The target is an ESAT-6-like protein from Nocardiaceae.

Target sequence: MGGELQVEVDRLREASRFAADRATAIRTELKKLDDTIGKELLVDGWQGRAASAYDESWLEWKHGAETIIAALEESSVNLAETATRYESRDSTNRDAISGLTGLDLP

Starting minibinder: DIVEFYKDLLKEHGEEFKDFMEPGDKFLEKLFEIDKDDEDPEIYEKLREQLKKIREQIEELAQ

The two are predicted to dock like this:
């Protein structure tokens, strides 16, 4: 009755937390990398064509990585919203069923 | 099953990210070759370690 739906809601929320935790961990490490490159490599000392080529390649790589991280975050949000929608739909269906049963009670 | 769909999607993102990490490593190698006379070796090693930490987190996704 409600057990199968609650199991699905729990599975959705667990997957959401897993995705969020991994996205946060990777984003944290990416920020450390970005700080090292932006503050130590590109700003403080790099000269010439190699620095310019690295800057373009780094930005391309960073944008790719951020895209994947954003996809993880989007999946986390979608899973959480789906879990909430399942809970709301179950509550609404339960109320509707109760209302129909109550119609037989004058 | 929506749960299985998203779990598979997260695993696919982990595998995509693992494949994406190899170009990052090769980029650092190329950069070191181009500018090794001007490069601080400590910065190169620091960047390599930082990429390794990112790779470790990504491998948890691909399991």
């Amino acid at each position: 009755m409600g057990g199968e739906l609650q199991v699905e809601v729990d599975r959705l929320r667990e997957a959401s937390r897993f995705a969020a935790d991994r996205a946060t961990a990777i984003r944290t490490e990416l920020k450390k990398l970005d700080d090292t490159i932006g503050k130590e490599l590109l700003v403080d000392g790099w000269q010439g064509r190699a620095a310019s080529a690295y800057d373009e390649s780094w930005l391309e790589w960073k944008h790719g990585a951020e895209t994947i991280i954003a996809a993880l975050e989007e999946s986390s949000v979608n899973l959480a919203e789906t879990a909430t929608r399942y809970e709301s739909r179950d509550s609404t269906n339960r109320d509707a069923i109760s209302g129909l049963t109550g119609l037989d009670l004058p | 099953d929506i749960v299985e769909f998203y779990k598979d999607l997260l695993k696919e993102h982990g595998e995509e990210f693992k494949d994406f990490m190899e170009p990052g490593d090769k980029f650092l190698e190329k950069l070191f070759e181009i500018d090794k006379d001007d490069e601080d070796p400590e910065i190169y090693e620091k960047l390599r370690e930082q990429l390794k930490k990112i790779r470790e987190q990504i491998e948890e996704l691909a399991q």

Each variant's structure and change in binding are computed predictions, not measurements.

## Variant 1: E60W

E60, in the binder's second helix, only grazes target F18 and R22. What happens when it becomes a bulky tryptophan?

The mutation is predicted to weaken binding. No reliable pose emerges, but replacing an acid near target R22 may remove a useful attraction. The starting design remains the template, the best design so far, on which the next variant is built.

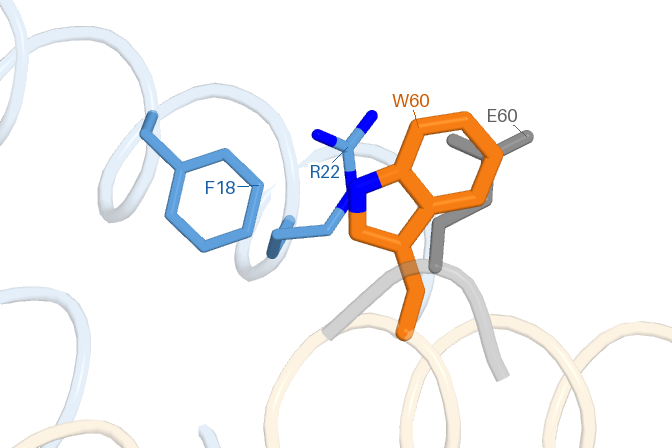
E60W near target F18 and R22, with the old side chain gray, the new one orange and target residues blue. These views use one predicted model apiece and draw its polar contacts as dashes; the text counts only contacts that most of the models share.

## Variant 2: V3W+Q50W+K53R

Binder V3 rests against target R11 and L12, and binder K53 against target E29. Binder Q50 touches target K32 and L33 and hydrogen-bonds to T36 and the K32 backbone. How do two tryptophans and an arginine fare here?

They come out behind in the prediction, with no dependable pose. Losing the glutamine's hydrogen bonds is one possible cause, though the three effects cannot be separated.

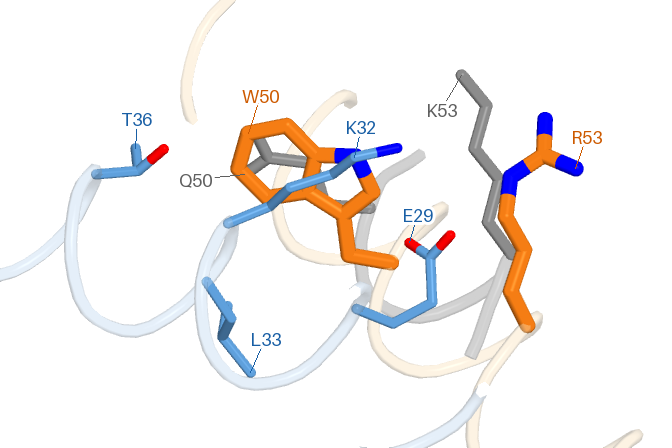
Q50W+K53R beside target E29, K32, L33 and T36.

## Variant 3: D1E+F20Y+Q57Y

Binder D1 has no steady partner, binder F20 lies against target W61, G64, A65 and I68, and binder Q57 meets target A25 and I26. Do a longer acid and two tyrosines suit these sites?

This variant is expected to be a weaker binder, and its placement is uncertain. A hydroxyl at binder position 20 may sit poorly among nonpolar neighbors, but either other mutation could be responsible.

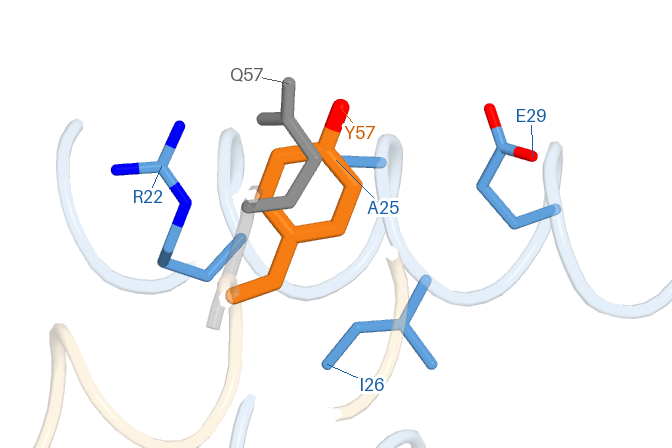
Q57Y with target R22, A25, I26 and E29.

## Variant 4: E4R+E60N

Binder E4, in the first helix, makes no lasting contact, while binder E60 brushes target F18 and R22. What follows from replacing both acids?

The pair is computed to be unfavorable. There is no trustworthy pose to inspect, but a more positive binder may be less suited to a surface bearing target R11 and R22.

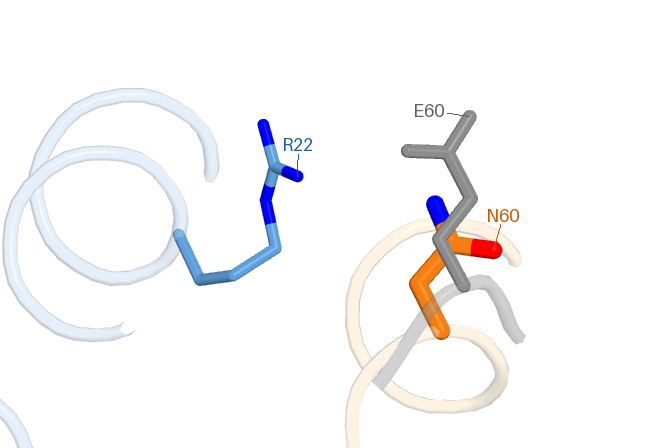
E60N next to target R22.

## Variant 5: I54F

Binder I54, in the second helix, leans on target E29. Does an aromatic ring make a difference?

Predicted binding is essentially unchanged, so the template keeps isoleucine. The ring reaches target I26, E29, L30, L33 and W61, but binder L51 loses target W61 and binder Q57 loses target I26. The gains and losses may cancel.

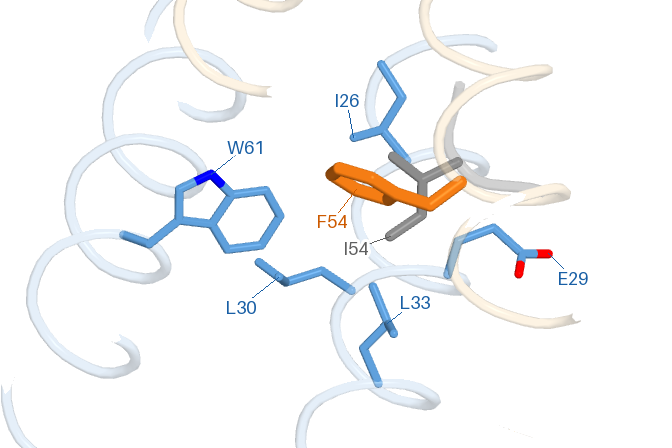
I54F among target I26, E29, L30, L33 and W61.

## Variant 6: K46Y

Earlier in that helix, binder K46 touches target T36 and forms a salt bridge with target E40. How does tyrosine compare?

The prediction puts it behind the template and leaves the pose unresolved. Tyrosine has no positive charge, so the lost salt bridge is a likely cost.

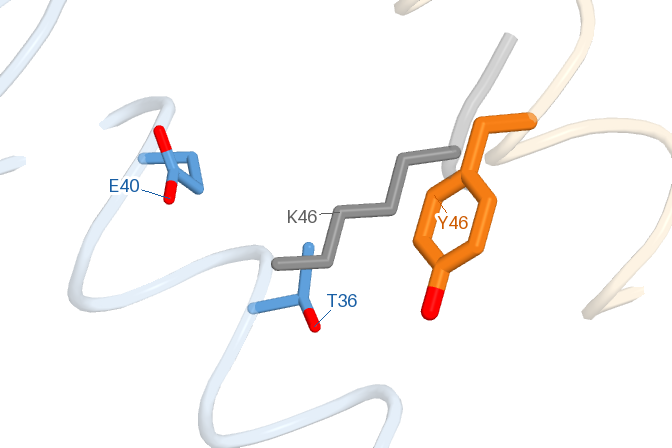
K46Y near target T36 and E40.

## Variant 7: L47Y

The neighboring binder residue, L47, nestles against target L33, T36 and I37. What does tyrosine do in this spot?

It is predicted to weaken binding greatly, and the binder cannot be placed with confidence. This largely aliphatic patch may lack room for a rigid ring or a partner for its hydroxyl.

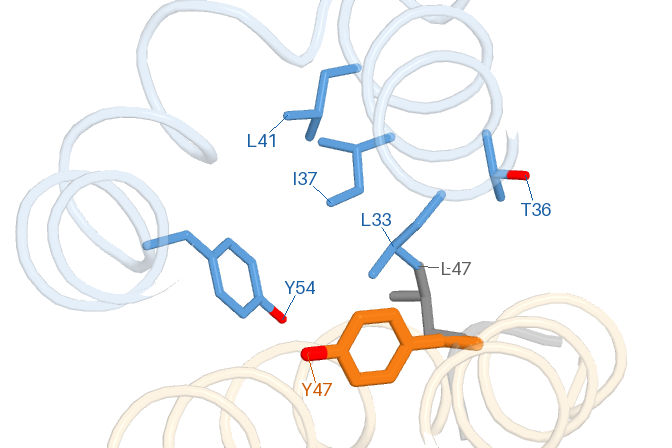
L47Y with target L33, T36, I37, L41 and Y54.

## Variant 8: H13R+I54Y

Binder H13, in the first helix, contacts target A71 and L72, and binder I54 contacts target E29. Do arginine and tyrosine help or hurt?

Together they are computed to be unfavorable, without a clear pose. Since phenylalanine is tolerated at binder position 54, the added hydroxyl or the arginine is a likelier cause than the ring itself.

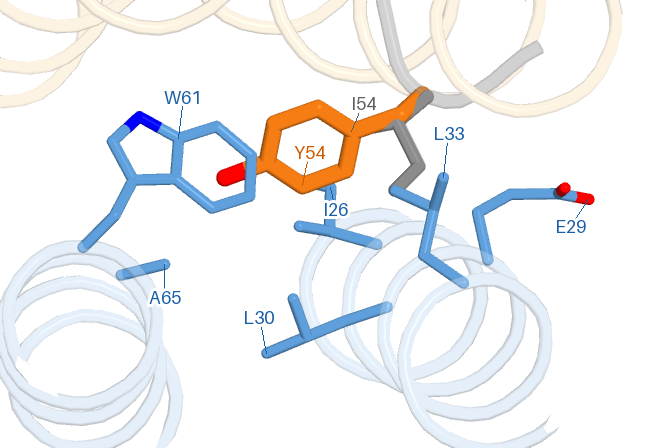
I54Y among target I26, E29, L30, L33, W61 and A65.

## Variant 9: I34L+Q57L

Binder I34, late in the first helix, touches target A50, while binder Q57 sits against target A25 and I26. What comes of leucine at both?

The variant comes out ahead in the prediction and becomes the template. Binder L34 meets target W46 and R49, and binder L57 keeps target A25 and I26 while adding E29. Several first-helix contacts also shift. Leucine plausibly suits the nonpolar neighbors at both sites, though neither mutation can take the credit alone.

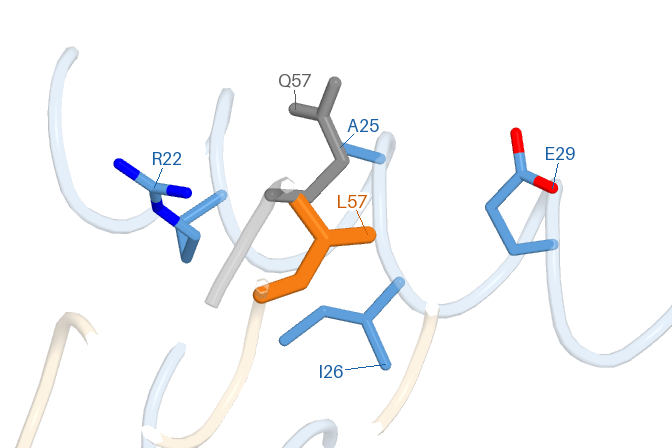
Q57L beside target R22, A25, I26 and E29.

## Variant 10: L9F

Binder L9, in the first helix, has no consistent contact with the target. What does a larger hydrophobic side chain bring?

The result is expected to be a weaker binder. The ring reaches target S75, and binder F20 and L31 gain contacts, but binder V3, Y6 and F17 lose target L12, N78 and A65, respectively. Fitting the ring may disturb packing along the helix.

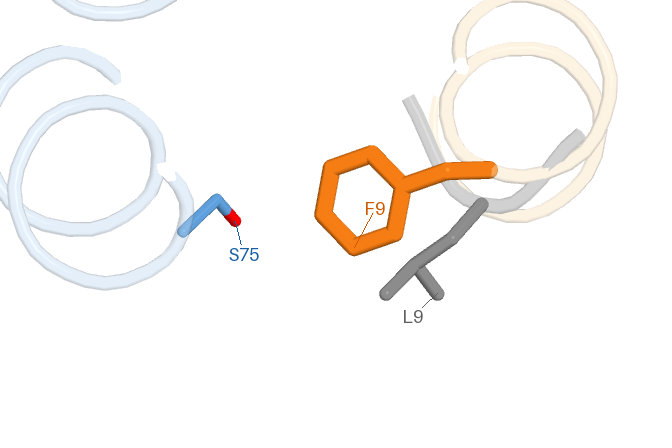
L9F near target S75, with the old binder laid onto the new pose.

## Variant 11: Y6H+L31K

In the template, binder Y6 lies along target S75, N78 and L79, hydrogen-bonding to N78, and binder L31 touches target L41. How do more polar residues fare at these first-helix sites?

They are predicted to weaken binding. Binder H6 retains only target L79, and binder K31 trades target L41 for Y54, while other contacts rearrange. The missing hydrogen bond and a charge at a hydrophobic site could each contribute.

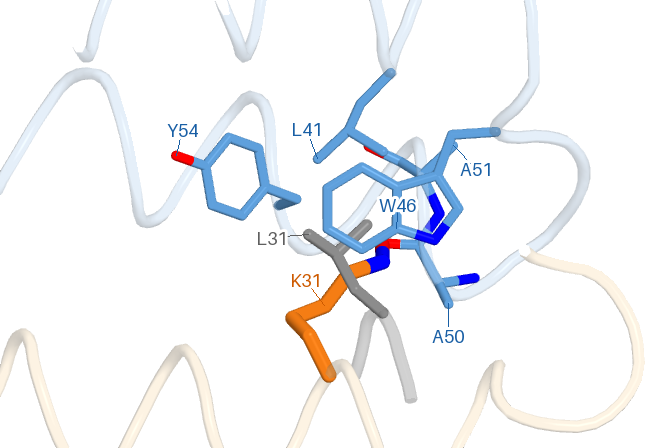
L31K with target L41, W46, A50, A51 and Y54.

## Variant 12: L51F

Binder L51, in the second helix, rests on target L33 and W61. How does phenylalanine fit there?

The mutation is computed to be favorable and joins the template. Binder F51 keeps both partners and adds target W58, with no contacts lost elsewhere. The ring probably fills available space beside the two tryptophans.

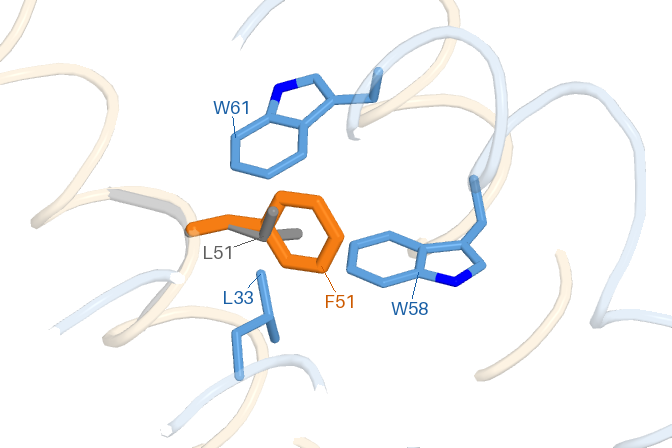
L51F against target L33, W58 and W61.

## Variant 13: D1S+L9F

Binder D1 now forms a salt bridge with target R11, and binder L9 skims target S75. What do serine and phenylalanine do in this setting?

They come out behind in the prediction. Binder S1 hardly reaches target R11, and binder F9 settles on target A71 and L72. Despite some gains elsewhere, binder V3 and Y6 again lose target L12 and N78. The ring may be disruptive as before, with the lost salt bridge a possible further cost.

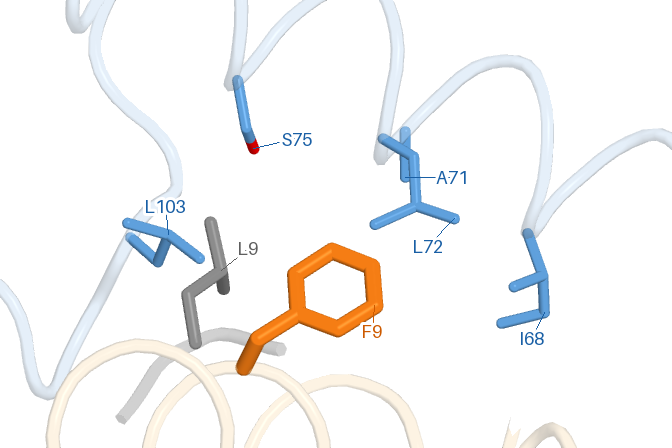
L9F among target I68, A71, L72, S75 and L103.

## Variant 14: H13N+I58V

Binder H13 touches target A71, and binder I58, in the second helix, contacts target I26 and I68. What happens when both side chains shrink?

A much weaker binder is expected. Binder N13 meets target L72 and hydrogen-bonds to S75, but binder V58 only grazes target I26. Binder F17 and F20 shift their contacts, and binder D1 loses its salt bridge. The new hydrogen bond apparently cannot offset these changes, though each mutation's share is unknown.

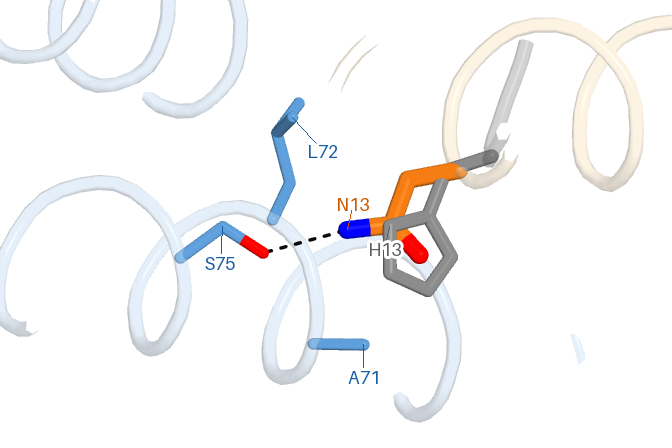
H13N near target A71, L72 and S75, with the old binder laid onto the new pose.

## Variant 15: F27L+D38T+F51Y

Binder F27, in the first helix, contacts target I37, Y54, S57 and W58. Binder D38 is in a loop without a steady partner, and binder F51 meets target L33, W58 and W61. Which way do these three mutations move the prediction?

They are computed to be unfavorable. Binder L27 touches target Y54, S57 and W61, while binder Y51 keeps target L33 and W61. Both positions lose target W58, a plausible cause, although binder F17 and I58 also lose contacts.

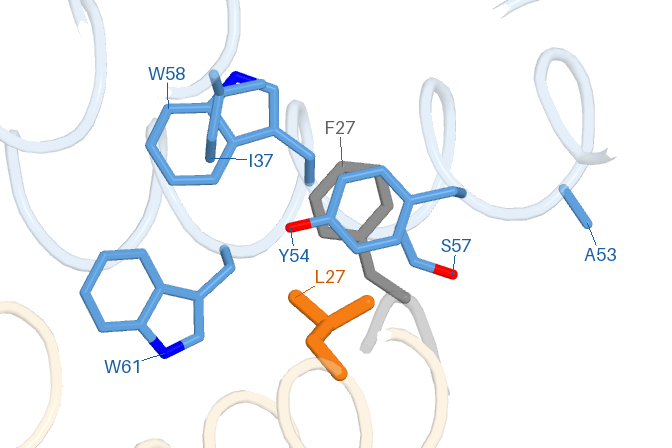
F27L with target I37, A53, Y54, S57, W58 and W61.

## Variant 16: M21R+D40Y+E42G

Binder M21, in the first helix, just brushes target W61, and binder loop residues D40 and E42 have no regular partners. What is the effect of changing all three?

The variant comes out far ahead in the prediction and becomes the template. The contacts do little to explain why. Binder R21 and G42 have no steady partners, and binder Y40 only skims target D44. Binder L57 gains a backbone hydrogen bond to target R22, which binder L61 stops touching. Removing two acids might ease repulsion from target E40 and D44, or glycine might relax the loop, but no mutation is tested alone.

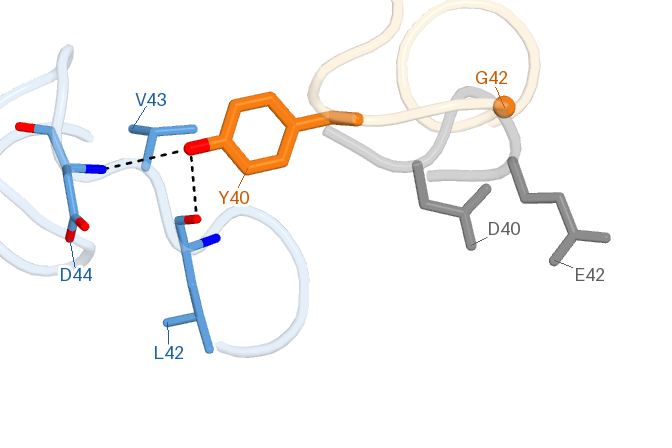
D40Y+E42G near target L42, V43 and D44.

## Variant 17: G14P+I43L+E60D

Binder G14, in the first helix, makes no stable contact. Binder I43 touches target L41, and binder E60 now forms a salt bridge with target R22. How do a proline and two conservative swaps fare?

They are predicted to weaken binding sharply, leaving no credible pose, so the template stands. Proline may distort the helix, and the shorter aspartate may struggle to reach target R22, but the cause is not isolated.

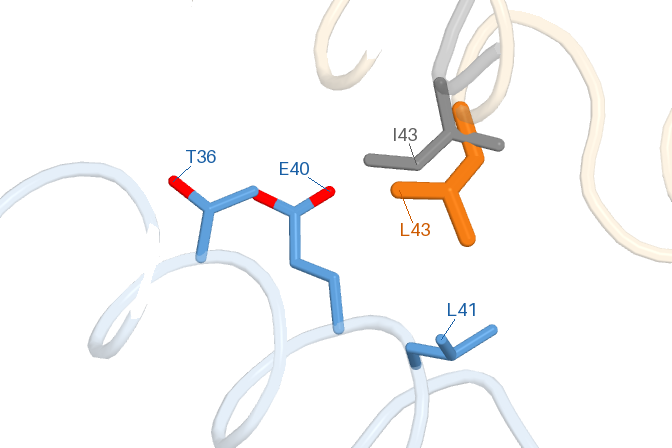
I43L beside target T36, E40 and L41.

## What the predictions favor

The best design is variant 16, which carries M21R+I34L+D40Y+E42G+L51F+Q57L. Its interface is confidently modelled, and it is expected to be a much stronger binder than the starting design.

Final sequence: DIVEFYKDLLKEHGEEFKDFREPGDKFLEKLFELDKDDEYPGIYEKLREQFKKIRELIEELAQ

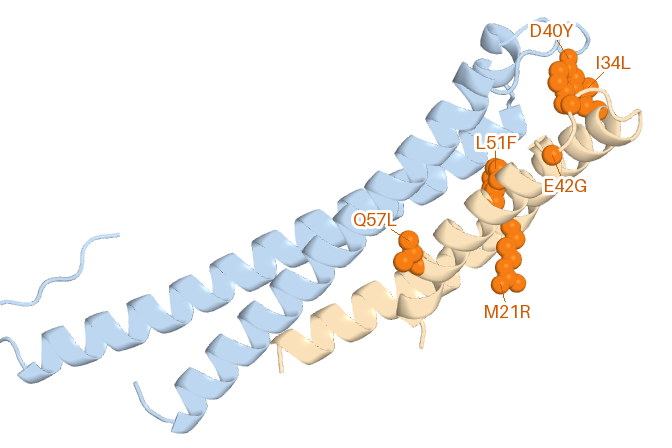
The final complex, with the target pale blue, the binder pale orange and side chains that differ from the start as orange spheres.

The predictions favor a hydrophobic face spread over two helices. On the first, binder F17 and F20 cover the target stretch from E60 to I68, binder F27 meets target I37 and W58, and binder L31 and L34 meet target W46. On the second, binder L47, I54, L57 and I58 supply aliphatic packing along target A25 to I37, while phenylalanine at binder position 51 reaches target W58 and W61.

Around this core, the favored design has matched polar partners. Binder D1 and E4 pair with target R11, binder E60 with target R22, binder K30 with target D55, and binder K46 with target E40. Binder Y6 and Q50 hydrogen-bond to target N78 and T36, respectively. A less acidic binder loop at positions 40 and 42 is favored too, at least together with M21R.

The predictions argue against tyrosine at binder position 46 or 47, tryptophan at 60 and phenylalanine at 9. Less directly, the combined mutations caution against shrinking core side chains, making them more polar or putting proline at 14. Extra bulk seems to pay where it adds a partner without displacing the contacts of its neighbors.